Interviewer: How does a binder grip a surface crowded with carboxylates, with a tyrosine and an arginine among them? That is the problem at this site on an EAL domain-containing protein from Alphaproteobacteria.

The target is: MHEKIQEGFDVFLHDGDDSVGAVRRVHRHGIMVYVEDAGDYDVPVAAIVDVDAEKVILDAGKLDPKMLDAIRRRHRDEDPKLVG

The starting nanobody is: EVQLVESGGGVVQPGRSLRLSCAASGFPFSYHPMHWVRQAPGKGLEWIGNILVSGTTNYNPSLKSLVTISRDDSTNTLYLQMNSLRAEDTAIYYCARGRPFSTRPDSNLGTFRSWGKGTLVTVSS

A model of the two together, with the target as the first chain:
Amino acid sequence: MHEKIQEGFDVFLHDGDDSVGAVRRVHRHGIMVYVEDAGDYDVPVAAIVDVDAEKVILDAGKLDPKMLDAIRRRHRDEDPKLVG
Amino acid sequence: EVQLVESGGGVVQPGRSLRLSCAASGFPFSYHPMHWVRQAPGKGLEWIGNILVSGTTNYNPSLKSLVTISRDDSTNTLYLQMNSLRAEDTAIYYCARGRPFSTRPDSNLGTFRSWGKGTLVTVSS
Repeated sequence: MHEKIQEGFDVFLHDGDDSVGAVRRVHRHGIMVYVEDAGDYDVPVAAIVDVDAEKVILDAGKLDPKMLDAIRRRHRDEDPKLVG
Repeated sequence: EVQLVESGGGVVQPGRSLRLSCAASGFPFSYHPMHWVRQAPGKGLEWIGNILVSGTTNYNPSLKSLVTISRDDSTNTLYLQMNSLRAEDTAIYYCARGRPFSTRPDSNLGTFRSWGKGTLVTVSS
């Protein structure tokens, strides 16, 4: 049973260290997630592991492969690097 | 490719005003809170403030009376208006984008995924 998900909640993969995007819309049967720099993806309720403290935790194994590929490209780009 | 390009810096006299711009491209600008940060010579980074997707602004309390942040989502441009400039306002001014749809007034630099290269403002007689 998921707590009430709202637009703007941060989105993480299970065991992820950093946000991969945000909830853009909430539907009856899932949510739309904006993946940073990659676009919007539909996420089924079954992929939601937990909702706590305005964060949504997702099971990578239940995500659209294109979404997962987009997330993983973004994670590589987020490796610790000196800012500018 | 995500890009943030600041402009409008230069040498200005004390007491004058200056407006900086940040041109954004490569992402849906209206989805992101935007931040201004500055770094004075020999000092650390100082968060100036942000503007949320709602248009709500939050400011560093020590700078609140001196600055105004605005955005134009139709031109993908972020602005910083600075008034009554003083020598201590000499700094490199950076724009940065926050996480999409975040409502946090958070100045934690580790959460900013994209930074401009900065524009130098020198306040000098």

Designer: Charged groups give up water on burial, so they generally need partners in return. Every structure and outcome here is computed, without experimental confirmation. Numbering runs sequentially along each chain, not by an antibody scheme.

Interviewer: What is expected of H32Y, in the binder's CDR1?

Designer: Binding is likely improved over the start. Histidine rests against target E36. Tyrosine lies against target Y34 as well and hydrogen-bonds to Y34, E36 and D37. Its longer reach seems to outweigh binder R97 losing its salt bridge to target E36 and binder R99 leaving target S19. This variant becomes the incumbent.

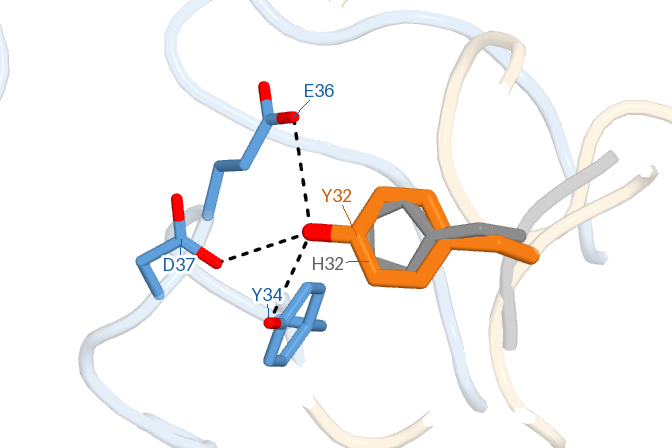
H32Y is shown with the old side chain gray, the new one orange, and target Y34, E36 and D37 blue. These views use one predicted model apiece and draw its polar contacts as dashes; some don't hold up in repeat predictions, and the text doesn't count them.

Interviewer: Good or bad for binding: Y31I in CDR1, with R97W and R104K in CDR3?

Designer: Very bad, by prediction, with no reliable placement on the target. The binder gives up a ring against target R24 and Y34 and a salt bridge to target D37, and either could matter. Binder R104 has no steady contact to lose.

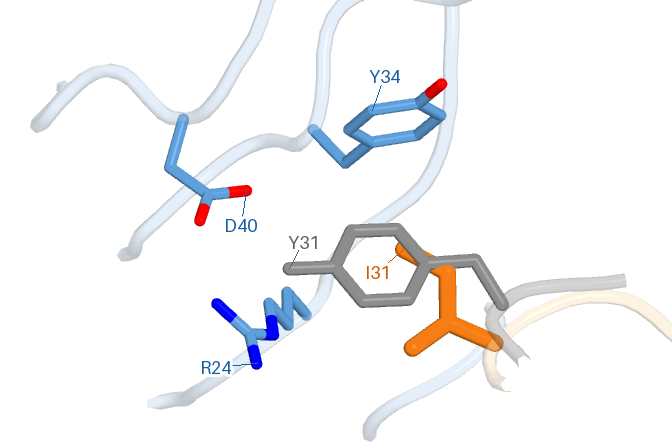
Y31I is overlaid on the earlier pose, beside target R24, Y34 and D40.

Interviewer: Does Y31L with P100A, in CDR3, improve binding, or is it a liability?

Designer: It's a serious predicted liability, and the pose is uncertain. Leucine lacks tyrosine's flat face for target R24 and Y34. Alanine may loosen the loop where proline meets target Y34 and E36. Their effects can't be separated.

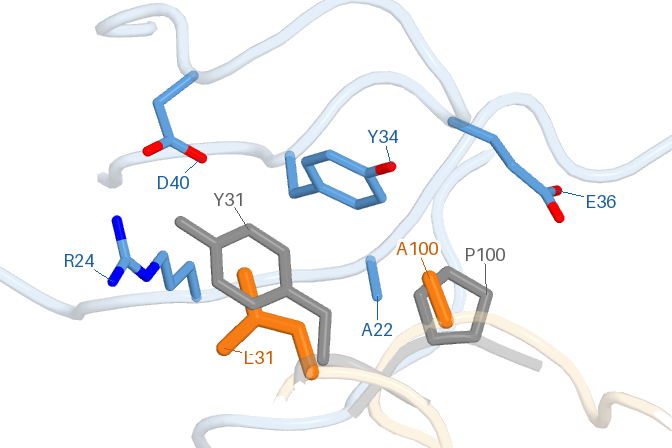
P100A and Y31L are overlaid on the earlier pose, near target A22, R24, Y34 and E36.

Interviewer: How would you characterise Y31V, F101W and R104N?

Designer: Modelled binding is greatly impaired, with no convincing complex. Binder F101, in CDR3, fits against target A22, R24 and Y34, where tryptophan may be too bulky. But valine also removes the ring at binder position 31, so the cause stays open.

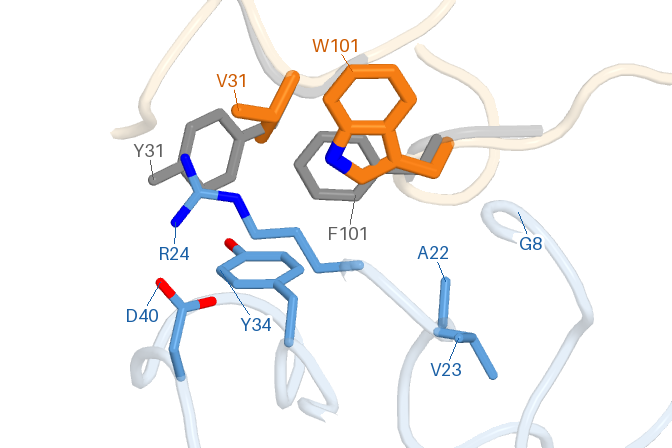
F101W and Y31V are overlaid on the earlier pose, with target A22, R24 and Y34.

Interviewer: Is Y32L with F101L neutral?

Designer: No, it's predicted to be strongly detrimental, and no dependable pose emerges. Leucine can't make binder Y32's hydrogen bonds, and it offers target A22, R24 and Y34 less surface than phenylalanine does. Hydrophobicity alone appears insufficient for this pair.

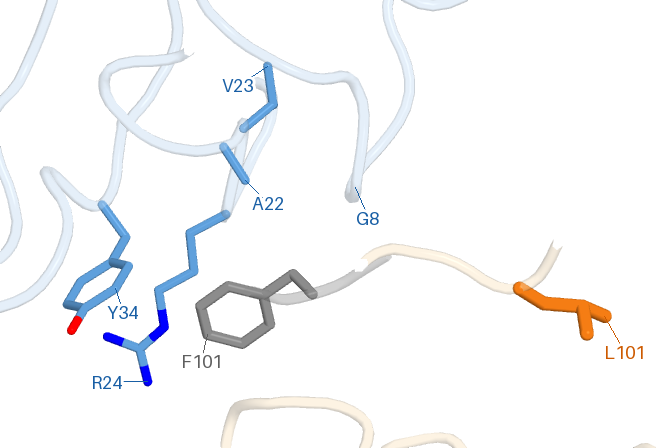
F101L is overlaid on the earlier pose, next to target A22, R24 and Y34.

Interviewer: How should Y32N with R99D, in CDR3, compare with the incumbent?

Designer: Binding is likely much impaired, with the placement unresolved. In the incumbent, binder R99 forms a salt bridge with target D10, which aspartate would presumably repel. Asparagine is polar but may be too short to reach the tyrosine's partners.

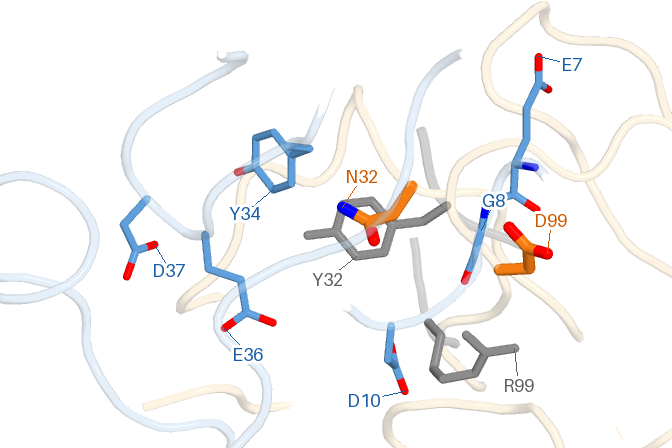
Y32N and R99D appear with target D10, Y34, E36 and D37.

Interviewer: Good or bad: Y31F and P33A in CDR1, with T103R in CDR3?

Designer: Good, by prediction. Threonine has no steady contact, whereas binder R103 hydrogen-bonds to the backbone of target E7, lies along G8 and F9, and forms a salt bridge with E54. Binder F31 still rests against target R24 and Y34 but loses the hydrogen bond to R24. Binder position 33 has no steady contact either way.

The pose also shifts. Binder R97 regains target E36, while binder R113 trades packing against target E36 for a salt bridge to D18. The new arginine is a plausible cause of the gain, but it isn't isolated. All three edits join the incumbent.

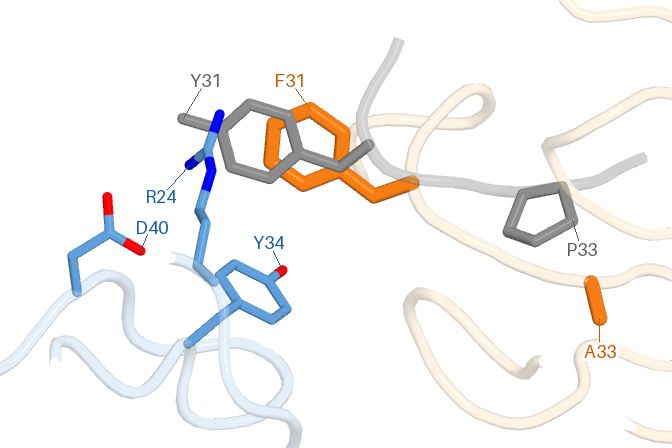
Y31F and P33A appear with target R24, Y34 and D40.

Interviewer: Does R97N help, or is it a liability?

Designer: It's a large predicted liability, leaving no trustworthy pose. Binder R97 pairs with target E36 and D37. Asparagine is shorter and uncharged, which suggests these neighbouring acids need a long cation.

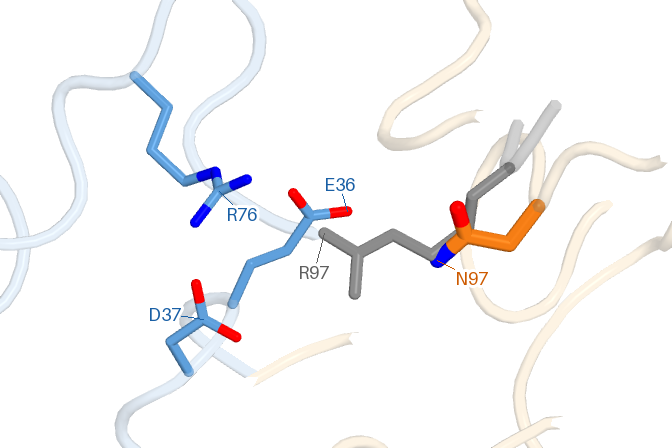
R97N appears with target E36, D37 and R76.

Interviewer: Characterise F27N, in CDR1, with Y32R and R97H.

Designer: Computed binding is severely impaired, and the arrangement is unclear. Binder F27 only grazes target D37. Arginine replaces the ring that lies against target Y34 and E36, while histidine, mostly neutral, probably can't sustain binder R97's salt bridges.

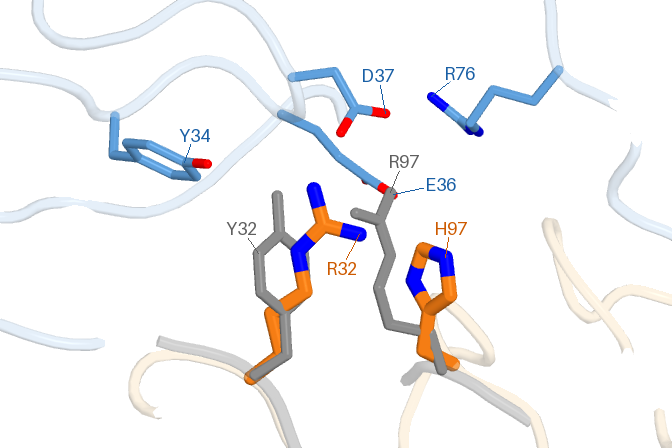
Y32R and R97H are overlaid on the earlier pose, by target Y34, E36 and D37.

Interviewer: Is P100I a neutral edit?

Designer: No, it's expected to be highly detrimental, with no settled pose. The proline sits against target G21 and Y34. Glycine allows a close approach, which may suit a compact ring better than a branched chain. Proline's backbone constraint could matter too.

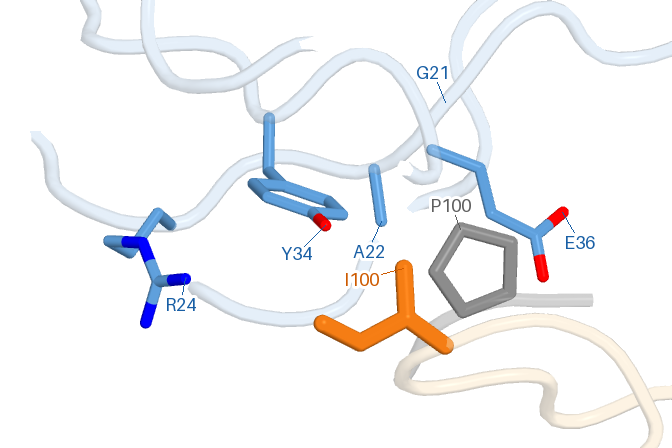
P100I appears with target G21, A22, Y34 and E36.

Interviewer: What is the expectation for D106N with T111H, both in CDR3?

Designer: Binding is likely improved over the incumbent. Neither position touches the target steadily, before or after, so contacts don't explain it. Removing a negative charge might help near an acidic surface, but that is conjecture. Both edits are carried forward.

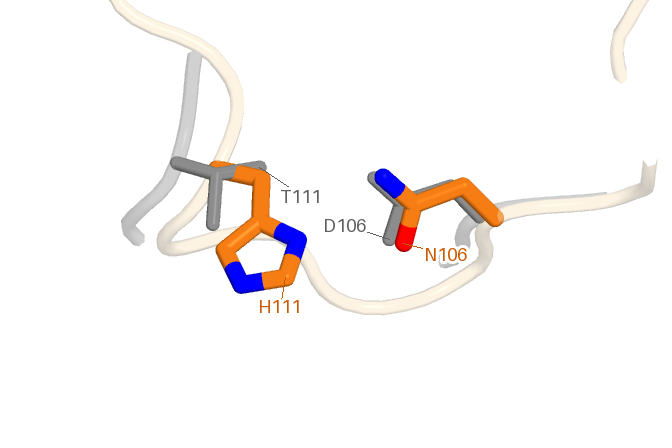
T111H and D106N are shown, with no target residue close enough to draw.

Interviewer: Good or bad: R99Y, F101Q and R104D?

Designer: Very bad in the prediction, which can't place the binder reliably. Binder R99 now pairs with target D10 and D18, and tyrosine lacks the charge for that. Glutamine removes the ring against target A22, R24 and Y34. Aspartate puts an acid where binder R104 skims target D10, A53 and E54. Each could contribute.

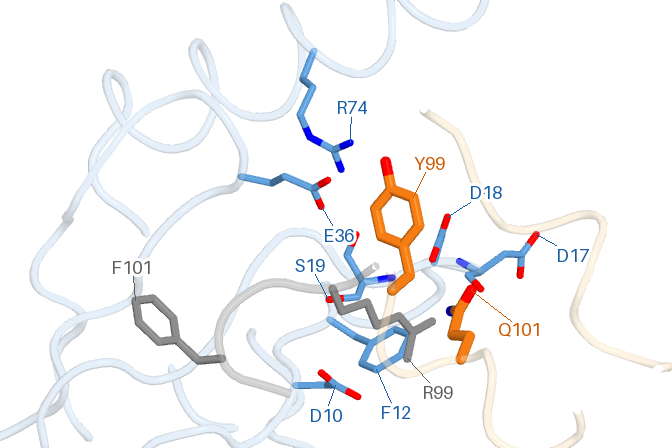
R99Y and F101Q are overlaid on the earlier pose, with target D10, D18, S19 and E36.

Interviewer: Is R99Q an improvement or a liability?

Designer: A major liability, as modelled. Glutamine hydrogen-bonds to target S19, but the salt bridges to D10 and D18 disappear, and binder R103 loses its packing against target G8. A neutral hydrogen bond apparently can't stand in for charge here.

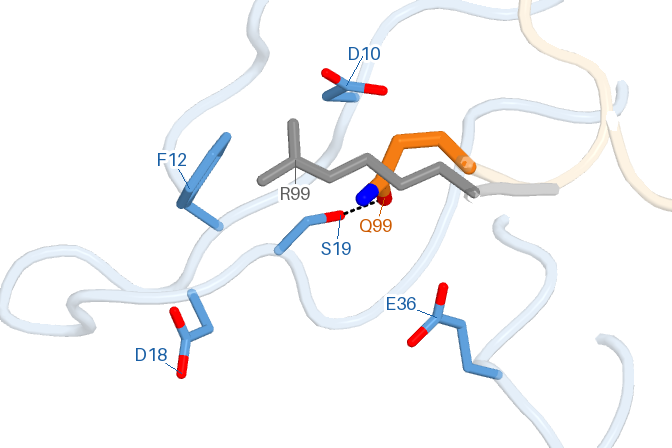
R99Q appears with target D10, D18 and S19.

Interviewer: How do you characterise F31I, P100M and R103H?

Designer: Predicted binding is greatly impaired, without a credible pose. The edits remove the aromatic face against target R24 and Y34, the rigid ring by target G21, and the long cation reaching target E54. No single loss can be assigned the result.

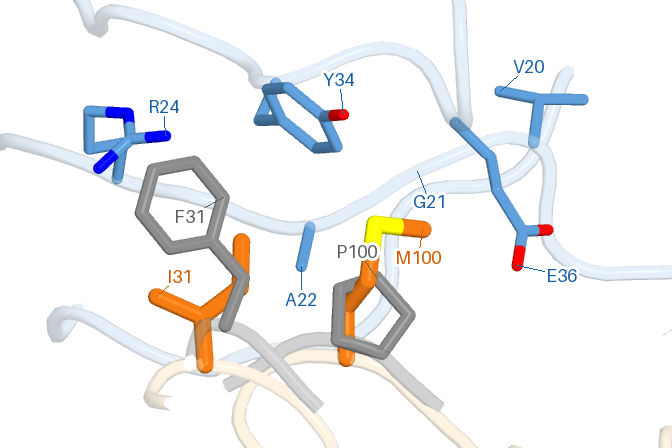
P100M and F31I appear with target G21, R24, Y34 and E36.

Interviewer: Are F27D, F31D and R103L neutral together?

Designer: No, they're computed to be very detrimental, and the complex is poorly defined. Leucine's side chain can neither hydrogen-bond to target E7's backbone nor pair with E54. The aspartates replace rings with negative charges, probably unwelcome at this acidic site.

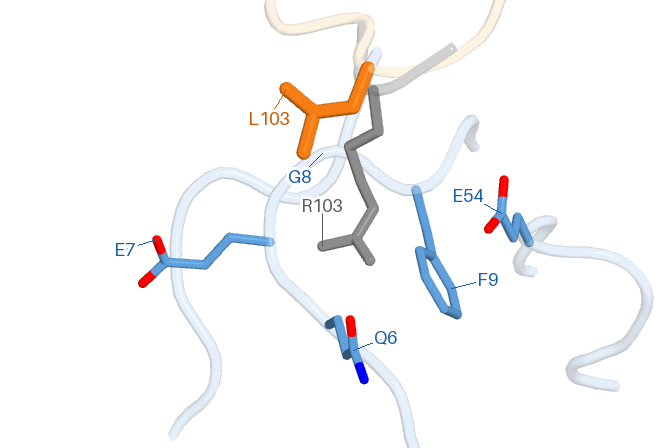
R103L appears with target E7, G8, F9 and E54.

Interviewer: What is expected from F101L with R103K?

Designer: Binding is likely far weaker than the incumbent's. Leucine keeps target A22 and R24 but loses Y34. Lysine keeps the hydrogen bond to target E7's backbone but loses G8, F9 and the E54 salt bridge. Shape seems to matter even when hydrophobicity and charge are preserved, though each edit's share is unknown.

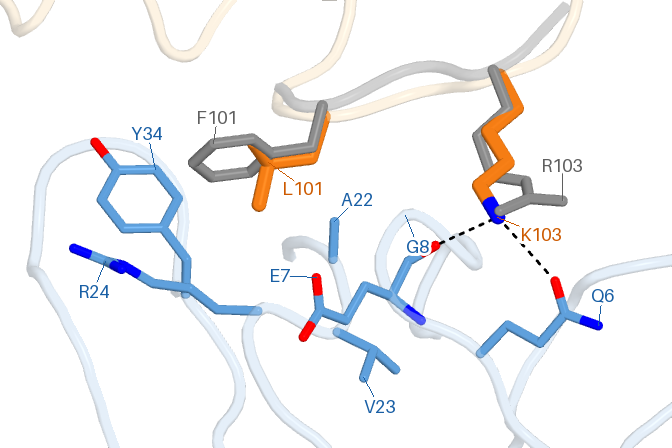
F101L and R103K appear with target E7, G8, A22, R24 and Y34.

Interviewer: Good or bad for binding: R97Y?

Designer: Very bad, by prediction, with no secure placement. Tyrosine offers size and a hydroxyl but can't form salt bridges with target E36 and D37. As with asparagine, the missing charge is the likeliest explanation.

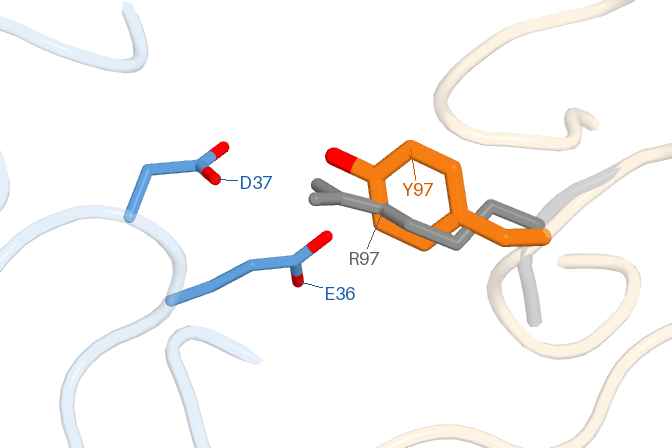
R97Y is overlaid on the earlier pose, beside target E36 and D37.

Interviewer: Does F101Y improve binding, or is it a liability?

Designer: It's a large predicted liability. Tyrosine keeps the packing against target A22, R24 and Y34 and adds a hydrogen bond to R24, so the contacts don't account for it. Perhaps stripping water from the hydroxyl costs more than that bond returns.

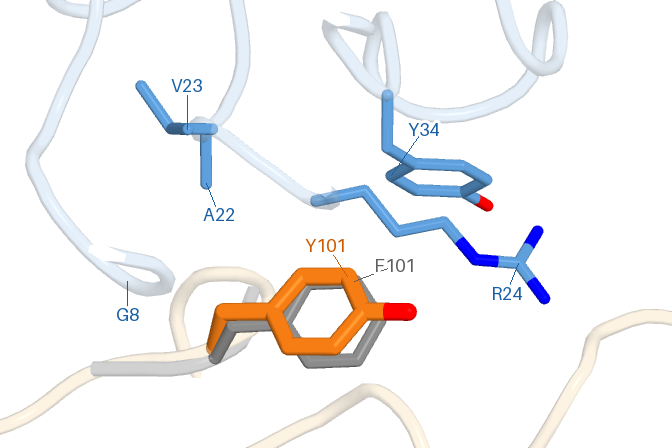
F101Y appears with target A22, R24 and Y34.

Interviewer: Which design comes out best overall?

Designer: The one carrying Y31F, H32Y, P33A, T103R, D106N and T111H. Its predicted binding is far better than the start's, with moderate confidence in the interface.

Its sequence is: EVQLVESGGGVVQPGRSLRLSCAASGFPFSFYAMHWVRQAPGKGLEWIGNILVSGTTNYNPSLKSLVTISRDDSTNTLYLQMNSLRAEDTAIYYCARGRPFSRRPNSNLGHFRSWGKGTLVTVSS

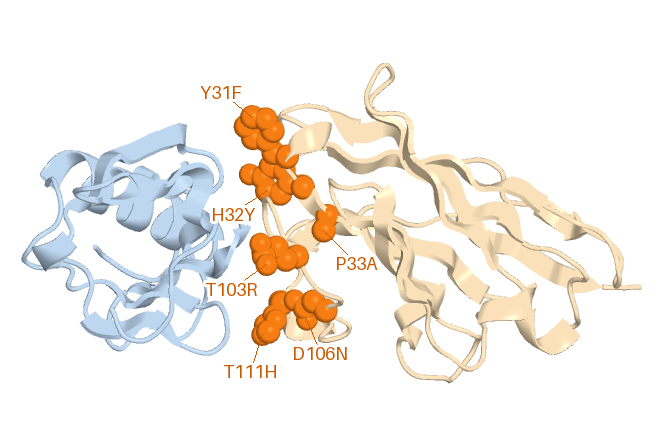
The whole final complex shows the target pale blue and the binder pale orange, with side chains that differ from the start as orange spheres.

Interviewer: So what does this target want from a binder?

Designer: The predictions favor rings gathered around target Y34. On the binder, that means an aromatic at 31, a hydrogen-bonding tyrosine at 32, proline at 100 and phenylalanine at 101. Single edits support the last three, while position 31 only ever changes alongside others.

They also favor arginines reaching the surrounding acids: binder R97 to target E36 and D37, binder R99 to target D10 and D18, and binder R103 to target E54. The case for R103 rests on combined edits. Binder R113 pairs with target D18, E36 and E78 despite lying near target R74, but no variant tests it.

They disfavor removing the charge at binder 97 or 99, and they penalize variants that trade those rings for aliphatic chains or add acids facing the site. Even a similar side chain calls for caution, since one extra hydroxyl at binder 101 sharply lowers predicted binding.